Researcher: Which surface does this minibinder cover on its target, a bacterial carboxymuconolactone decarboxylase-like domain-containing protein?

Target: MTSYRERQVVAPAIMEDAAPAARAIFDHILTTRKLGFLPNMFAVMGRSPGALEAVAAVGEHARFHSALDEDLREMVICEVSAILGNKYEWRHHIHKVPERLRPIAGSAAIEDEPAPTGPALRFARLLAAGETVPDTLVDSLKEILGDEGLIDLTVMVGYYQLLATFCATIGVEVEETVPEAAMPLKGT

Starting binder: REKMTKEELIEKALELGREKVEEEYPGIDAEEFVDSLDNALKNGDPLEYPLEILLEAADYGDEDLEEVVDAYLKQYAKFHGWRKK

Modeller: It covers a largely hydrophobic patch around target Met15, Phe26, Phe37 and Leu38, a polar area around Arg63, His92 and Lys96, and the loop from Glu175 to Pro179. The structures and binding outcomes here are all computer predictions, not measurements. Each candidate carries swaps in the parent, the best binder so far.

Researcher: What does Gln75Ile do in helix 4?

Modeller: Predicted binding is reduced. Isoleucine keeps glutamine's contact with target Phe37 but trades Glu175 for Thr177, and binder Tyr72 loses its hydrogen bond to target Gly36. A branched, nonpolar side chain may fit this partly polar spot poorly. The parent stays.

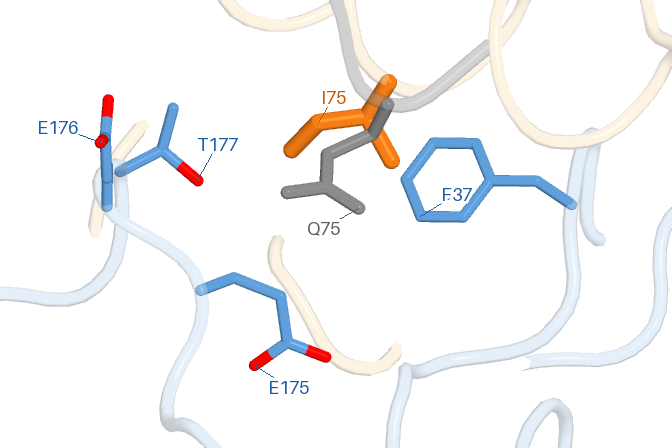
Gln75Ile, with the old side chain gray, the new one orange, and target Phe37, Glu175 and Thr177 blue. The close-ups each come from a single predicted structure, whose polar contacts are dashed; the description keeps to bonds found in a majority of the models.

Researcher: And Asn39Tyr, Asp45Lys and Phe79Ser together?

Modeller: They sharply reduce predicted binding and are dropped. The candidate has no reliable placement. In the parent, Asn39 touches target Lys34, Asp45 pairs with target Arg63, and Phe79 fills the hydrophobic patch. Reversing the charge or removing the ring could each be costly.

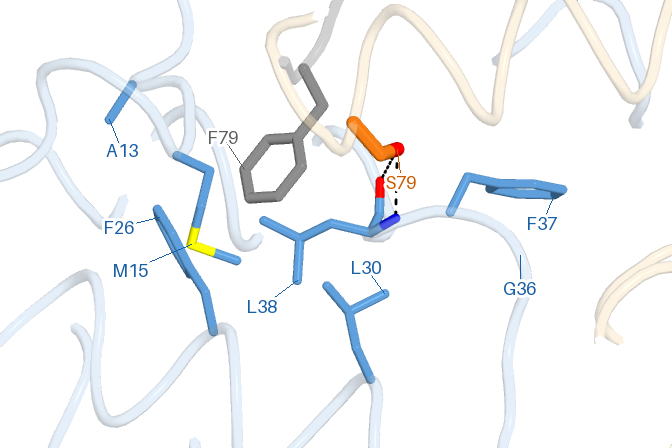
Phe79Ser with target Met15, Phe26, Phe37 and Leu38.

Researcher: What about Leu47Gln, Leu54Gln and Tyr72Phe?

Modeller: Predicted binding is reduced, so the parent stands. Loop residue Gln47 adds hydrogen bonds to target Arg63 and Glu74, where leucine only packed, and Gln54 reaches target Pro179 as well as Thr177. But Phe72 lacks the hydroxyl that bonded to target Gly36, and binder His80 loses its bond to target Glu16. Those losses may outweigh the gains.

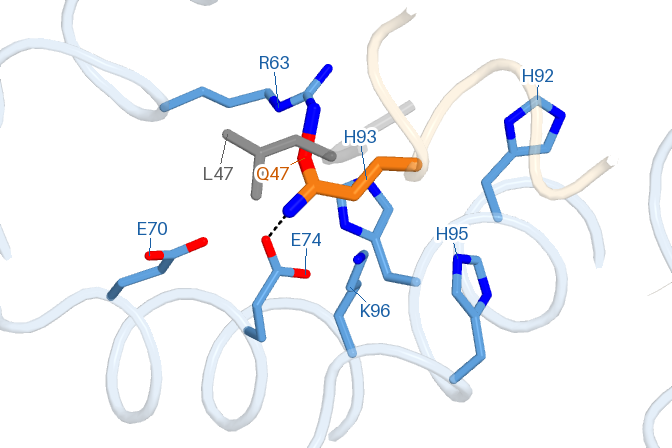
Leu47Gln with target Arg63, Glu74 and Lys96.

Researcher: How do Leu9Lys, Leu47Ser and Ile53Phe fare?

Modeller: Predicted binding is improved, and this becomes the parent. Ser47 exchanges leucine's packing for hydrogen bonds to target Arg63 and, through backbone, His93. In helix 3, Phe53 keeps target His95 and also reaches Pro179. Position 9, in helix 1, makes no lasting target contact. A small polar residue and a broader ring may suit these sites, but no swap is tested alone.

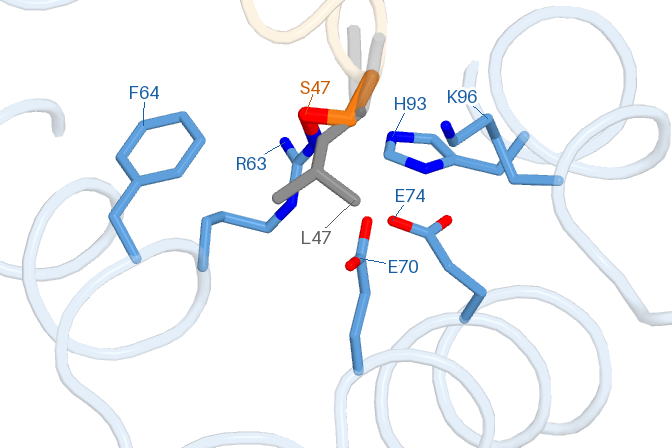
Leu47Ser with target Arg63, His93 and Lys96.

Researcher: What follows from Ala40Leu, Glu48Asp and Phe79Leu?

Modeller: A large reduction in predicted binding, so none is kept. No dependable bound structure emerges. The parent's Ala40 only grazes target Lys34 and Leu35, whereas its Glu48 forms salt bridges with target Arg33 and Arg63. Shortening that acid, or losing the Phe79 ring from the hydrophobic patch, might be responsible.

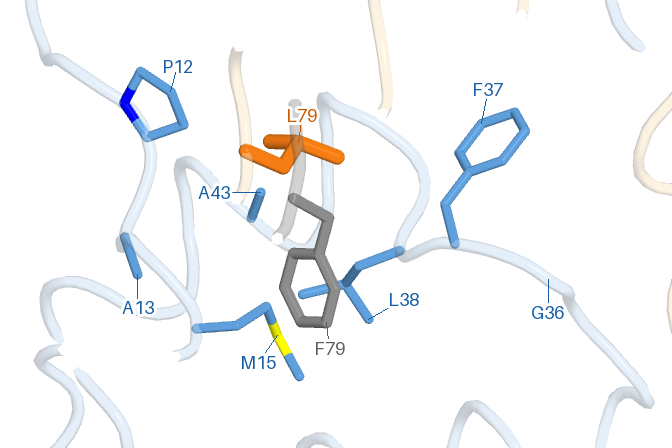
Phe79Leu with target Met15, Phe37 and Leu38.

Researcher: And Gln75Tyr alone?

Modeller: It greatly reduces predicted binding and is discarded. Glutamine lies against target Phe37 and Glu175, while with tyrosine the binder's position becomes uncertain. The ring may be too bulky for that space.

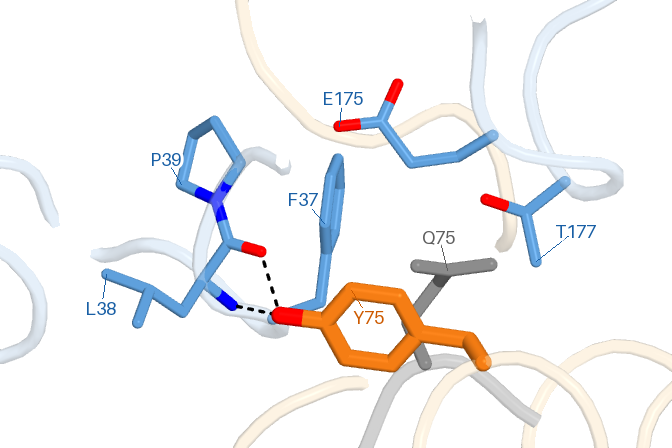
Gln75Tyr with target Phe37, Glu175 and Thr177.

Researcher: What happens with His80Thr in helix 4?

Modeller: Predicted binding is reduced. Histidine rests against target Met15 and Glu16, hydrogen bonding to Glu16 and the Gly36 backbone. Threonine merely brushes target Ile14 and Glu16, probably too short to make those bonds. His80 stays.

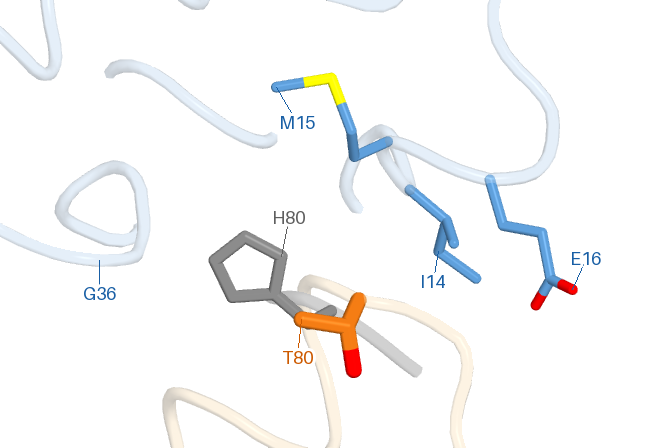
His80Thr with target Met15, Glu16 and Gly36.

Researcher: And Leu41Ala in helix 2?

Modeller: This improves predicted binding and is carried forward. Neither side chain holds a target contact, so there is no direct explanation. Nearby, binder Asp45 gains a salt bridge with target Lys96, and a backbone hydrogen bond to target His92 passes from binder Glu48 to Ser47. The smaller residue may let that loop settle differently.

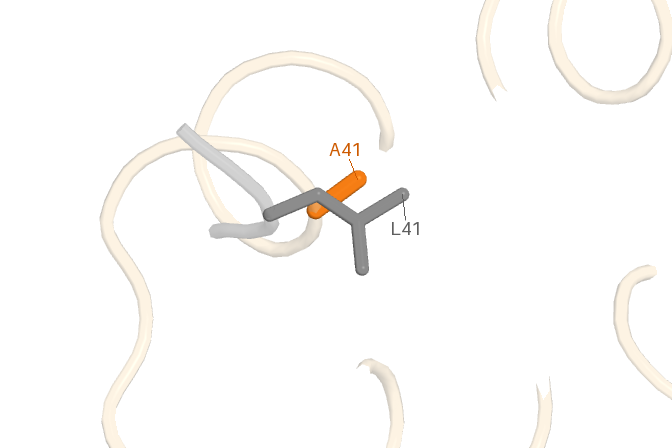
Leu41Ala, with no target residue close enough to draw.

Researcher: What do Gln75His, Lys78Leu and Phe79Trp do to the prediction?

Modeller: Predicted binding is strongly reduced, and the parent remains. Trp79 touches more of the hydrophobic patch, His75 adds a bond to the target Glu176 backbone, and position 78 still just skims target Ile14. Elsewhere, binder Ser36 loses its bond to target Gly36, and binder Tyr49 leaves target Thr177. Extra bulk in helix 4 may displace other parts of the interface.

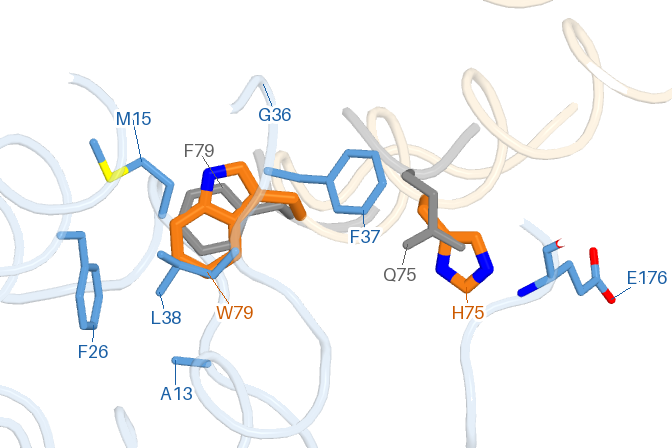
Phe79Trp and Gln75His with target Met15, Phe37 and Glu176.

Researcher: What about Phe79Leu by itself?

Modeller: That alone sharply reduces predicted binding, so Phe79 stays. Leucine preserves the backbone hydrogen bond with target Met15 and much of the packing, but touches target Leu30 instead of Phe26. Hydrophobicity seems insufficient here without the ring's shape and reach.

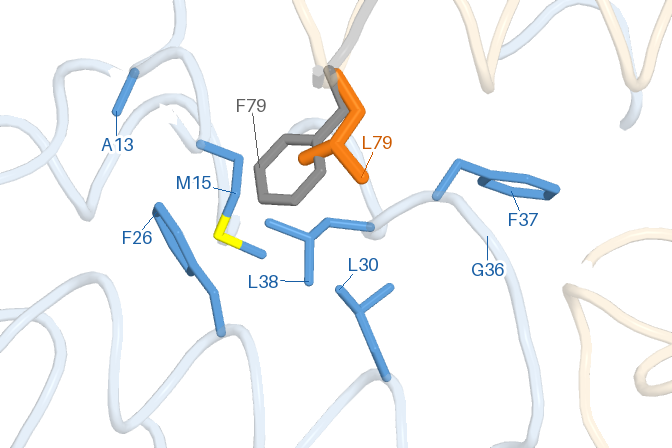
Phe79Leu with target Met15, Phe26, Leu30 and Phe37.

Researcher: How about Ala58Ile, Tyr60Lys and Trp82Ala?

Modeller: Predicted binding is improved, making this the parent. Positions 58 and 60 in helix 3 and 82 in a loop have no persistent target contact, before or after. Binder Tyr49 gains target Pro39 and His92, and binder Ser47 moves its backbone bond from target His92 to Lys96, while binder Asp45 loses its Lys96 salt bridge. The benefit looks indirect and cannot be assigned to one swap.

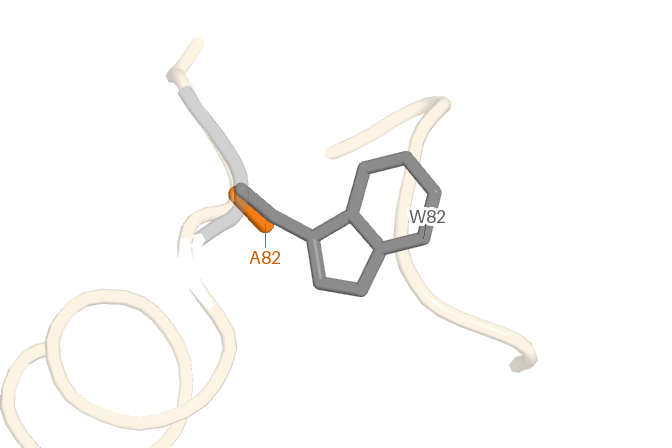
Trp82Ala, with no target residue near enough to show.

Researcher: And Asn43His, Ser47Leu and Pro50Ser?

Modeller: Together they reduce predicted binding greatly and are set aside. His43 still meets target Lys34. Leu47 packs against target Arg63 and Lys96 but loses the backbone bond, and Ser50 gives up proline's contacts with target Leu35 and Phe37. Binder Tyr49 also loses its bond to target Thr177. Without the rigid proline, the loop may be less well organized, though the other swaps could contribute.

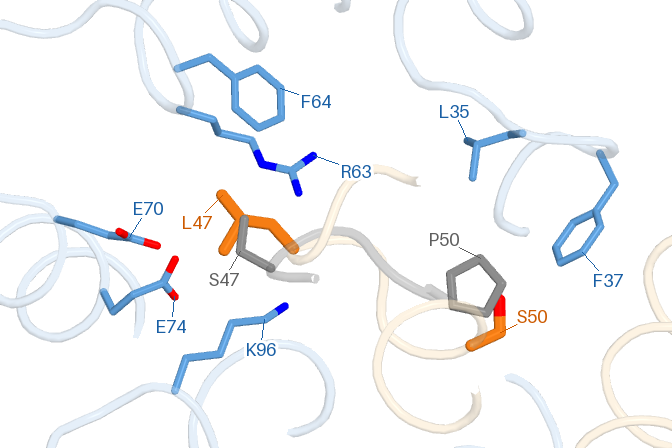
Ser47Leu and Pro50Ser with target Leu35, Phe37, Arg63 and Lys96.

Researcher: What comes of Leu51Asp, Tyr76Arg and Phe79Tyr?

Modeller: Predicted binding is much reduced, and the parent is retained. The candidate cannot be placed with confidence. The parent's Leu51 and Tyr76 lie against target Leu35 and Gly36, respectively. Putting charges there and a hydroxyl into the hydrophobic patch plausibly makes burial costly.

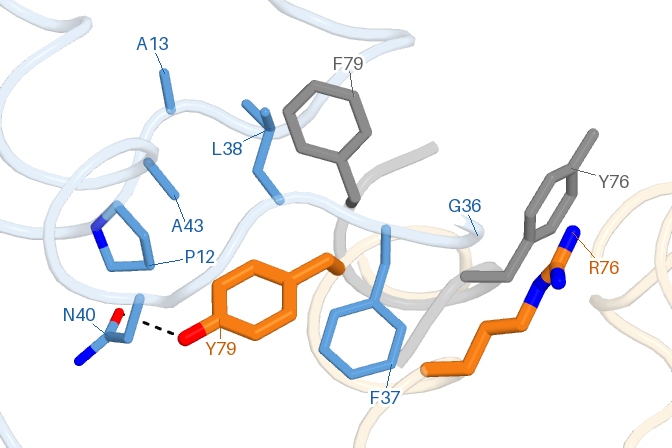
Phe79Tyr and Tyr76Arg with target Gly36, Phe37 and Leu38.

Researcher: And Glu52Gln, Gln75Asn and Tyr76Phe?

Modeller: These heavily reduce predicted binding, yield no trustworthy complex and are not kept. Glu52, in helix 3, hydrogen bonds to target His95 and forms a salt bridge with Lys96, which neutral glutamine cannot reproduce. Shortening Gln75 beside target Phe37, or removing the Tyr76 hydroxyl, could also matter.

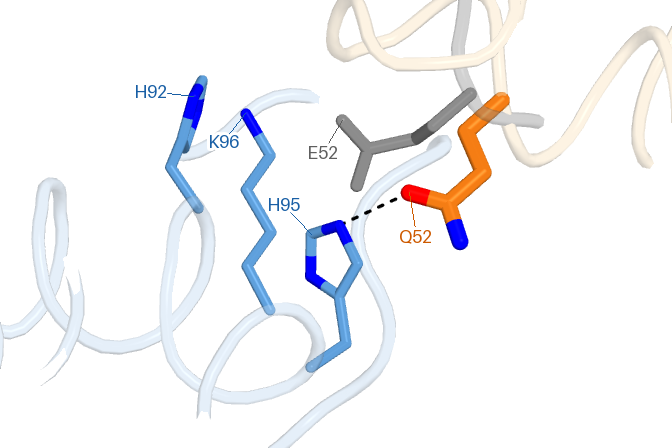
Glu52Gln with target His92, His95 and Lys96.

Researcher: How does the candidate with Tyr49Phe, Gln75Asn and His80Gln do?

Modeller: Its predicted binding is sharply reduced, so the parent holds. Phe49 loses tyrosine's hydrogen bond to target Thr177 and its contacts with Pro39 and Glu175. Asn75 keeps target Phe37 and bonds to Thr177 itself, but Gln80 loses histidine's bonds to target Glu16 and Gly36. The new bond apparently cannot compensate.

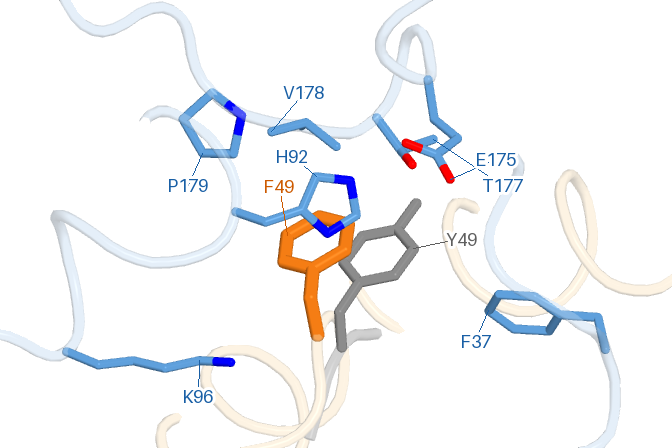
Tyr49Phe with target His92, Glu175, Thr177 and Val178.

Researcher: What about Glu48Asp, Phe53Leu and Phe79Ser?

Modeller: Predicted binding is greatly reduced, and the swaps are dropped. Asp48 keeps target Arg63 but pairs with Lys96 instead of Arg33, and Leu53 still touches target Pro179. Ser79 retains the backbone bond to target Met15 and adds a bond to Leu38, yet packs only against Phe37. The vacated patch is a likely cause, though not isolated here.

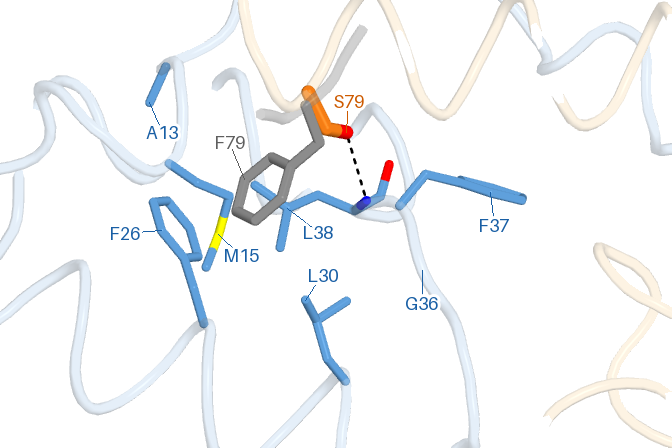
Phe79Ser with target Met15, Phe26, Phe37 and Leu38.

Researcher: Which design comes out best overall?

Modeller: The one carrying Leu9Lys, Leu41Ala, Leu47Ser, Ile53Phe, Ala58Ile, Tyr60Lys and Trp82Ala. Its predicted binding is greatly improved over the start, and its interface is modelled with confidence.

Final binder: REKMTKEEKIEKALELGREKVEEEYPGIDAEEFVDSLDNAAKNGDPSEYPLEFLLEAIDKGDEDLEEVVDAYLKQYAKFHGARKK

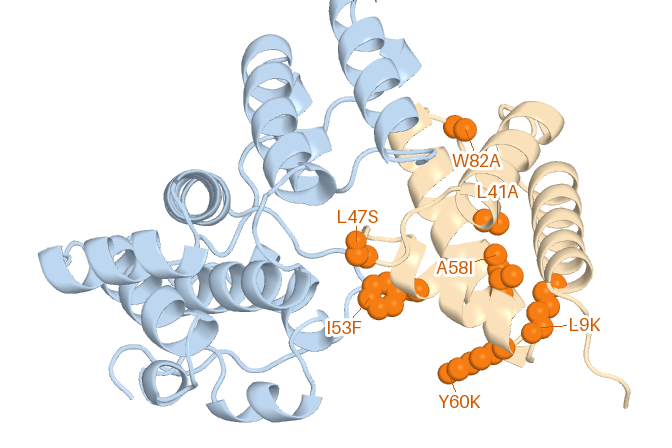
The whole final complex, with the target pale blue, the binder pale orange and side chains that differ from the start as orange spheres.

Researcher: So what does this target want from a binder?

Modeller: Single swaps give the clearest guidance, in helix 4. The predictions favor phenylalanine at 79 in the hydrophobic patch, glutamine at 75 against target Phe37, and histidine at 80 bonding to target Glu16 and Gly36. Away from the interface, they favor alanine over leucine at 41.

Combined swaps give softer guidance. They favor a small polar residue at binder position 47, glutamate at 48 for target Arg33 and Arg63, and glutamate at 52 for target His95 and Lys96. They also favor tyrosines at 49 and 72, bonding to target Thr177 and Gly36, and nonpolar packing from binder Pro50, Leu51 and Phe53.

The predictions argue against shrinking Phe79, putting branched or bulky residues at 75, or removing these hydrogen-bonding groups, even when a replacement gains contacts of its own.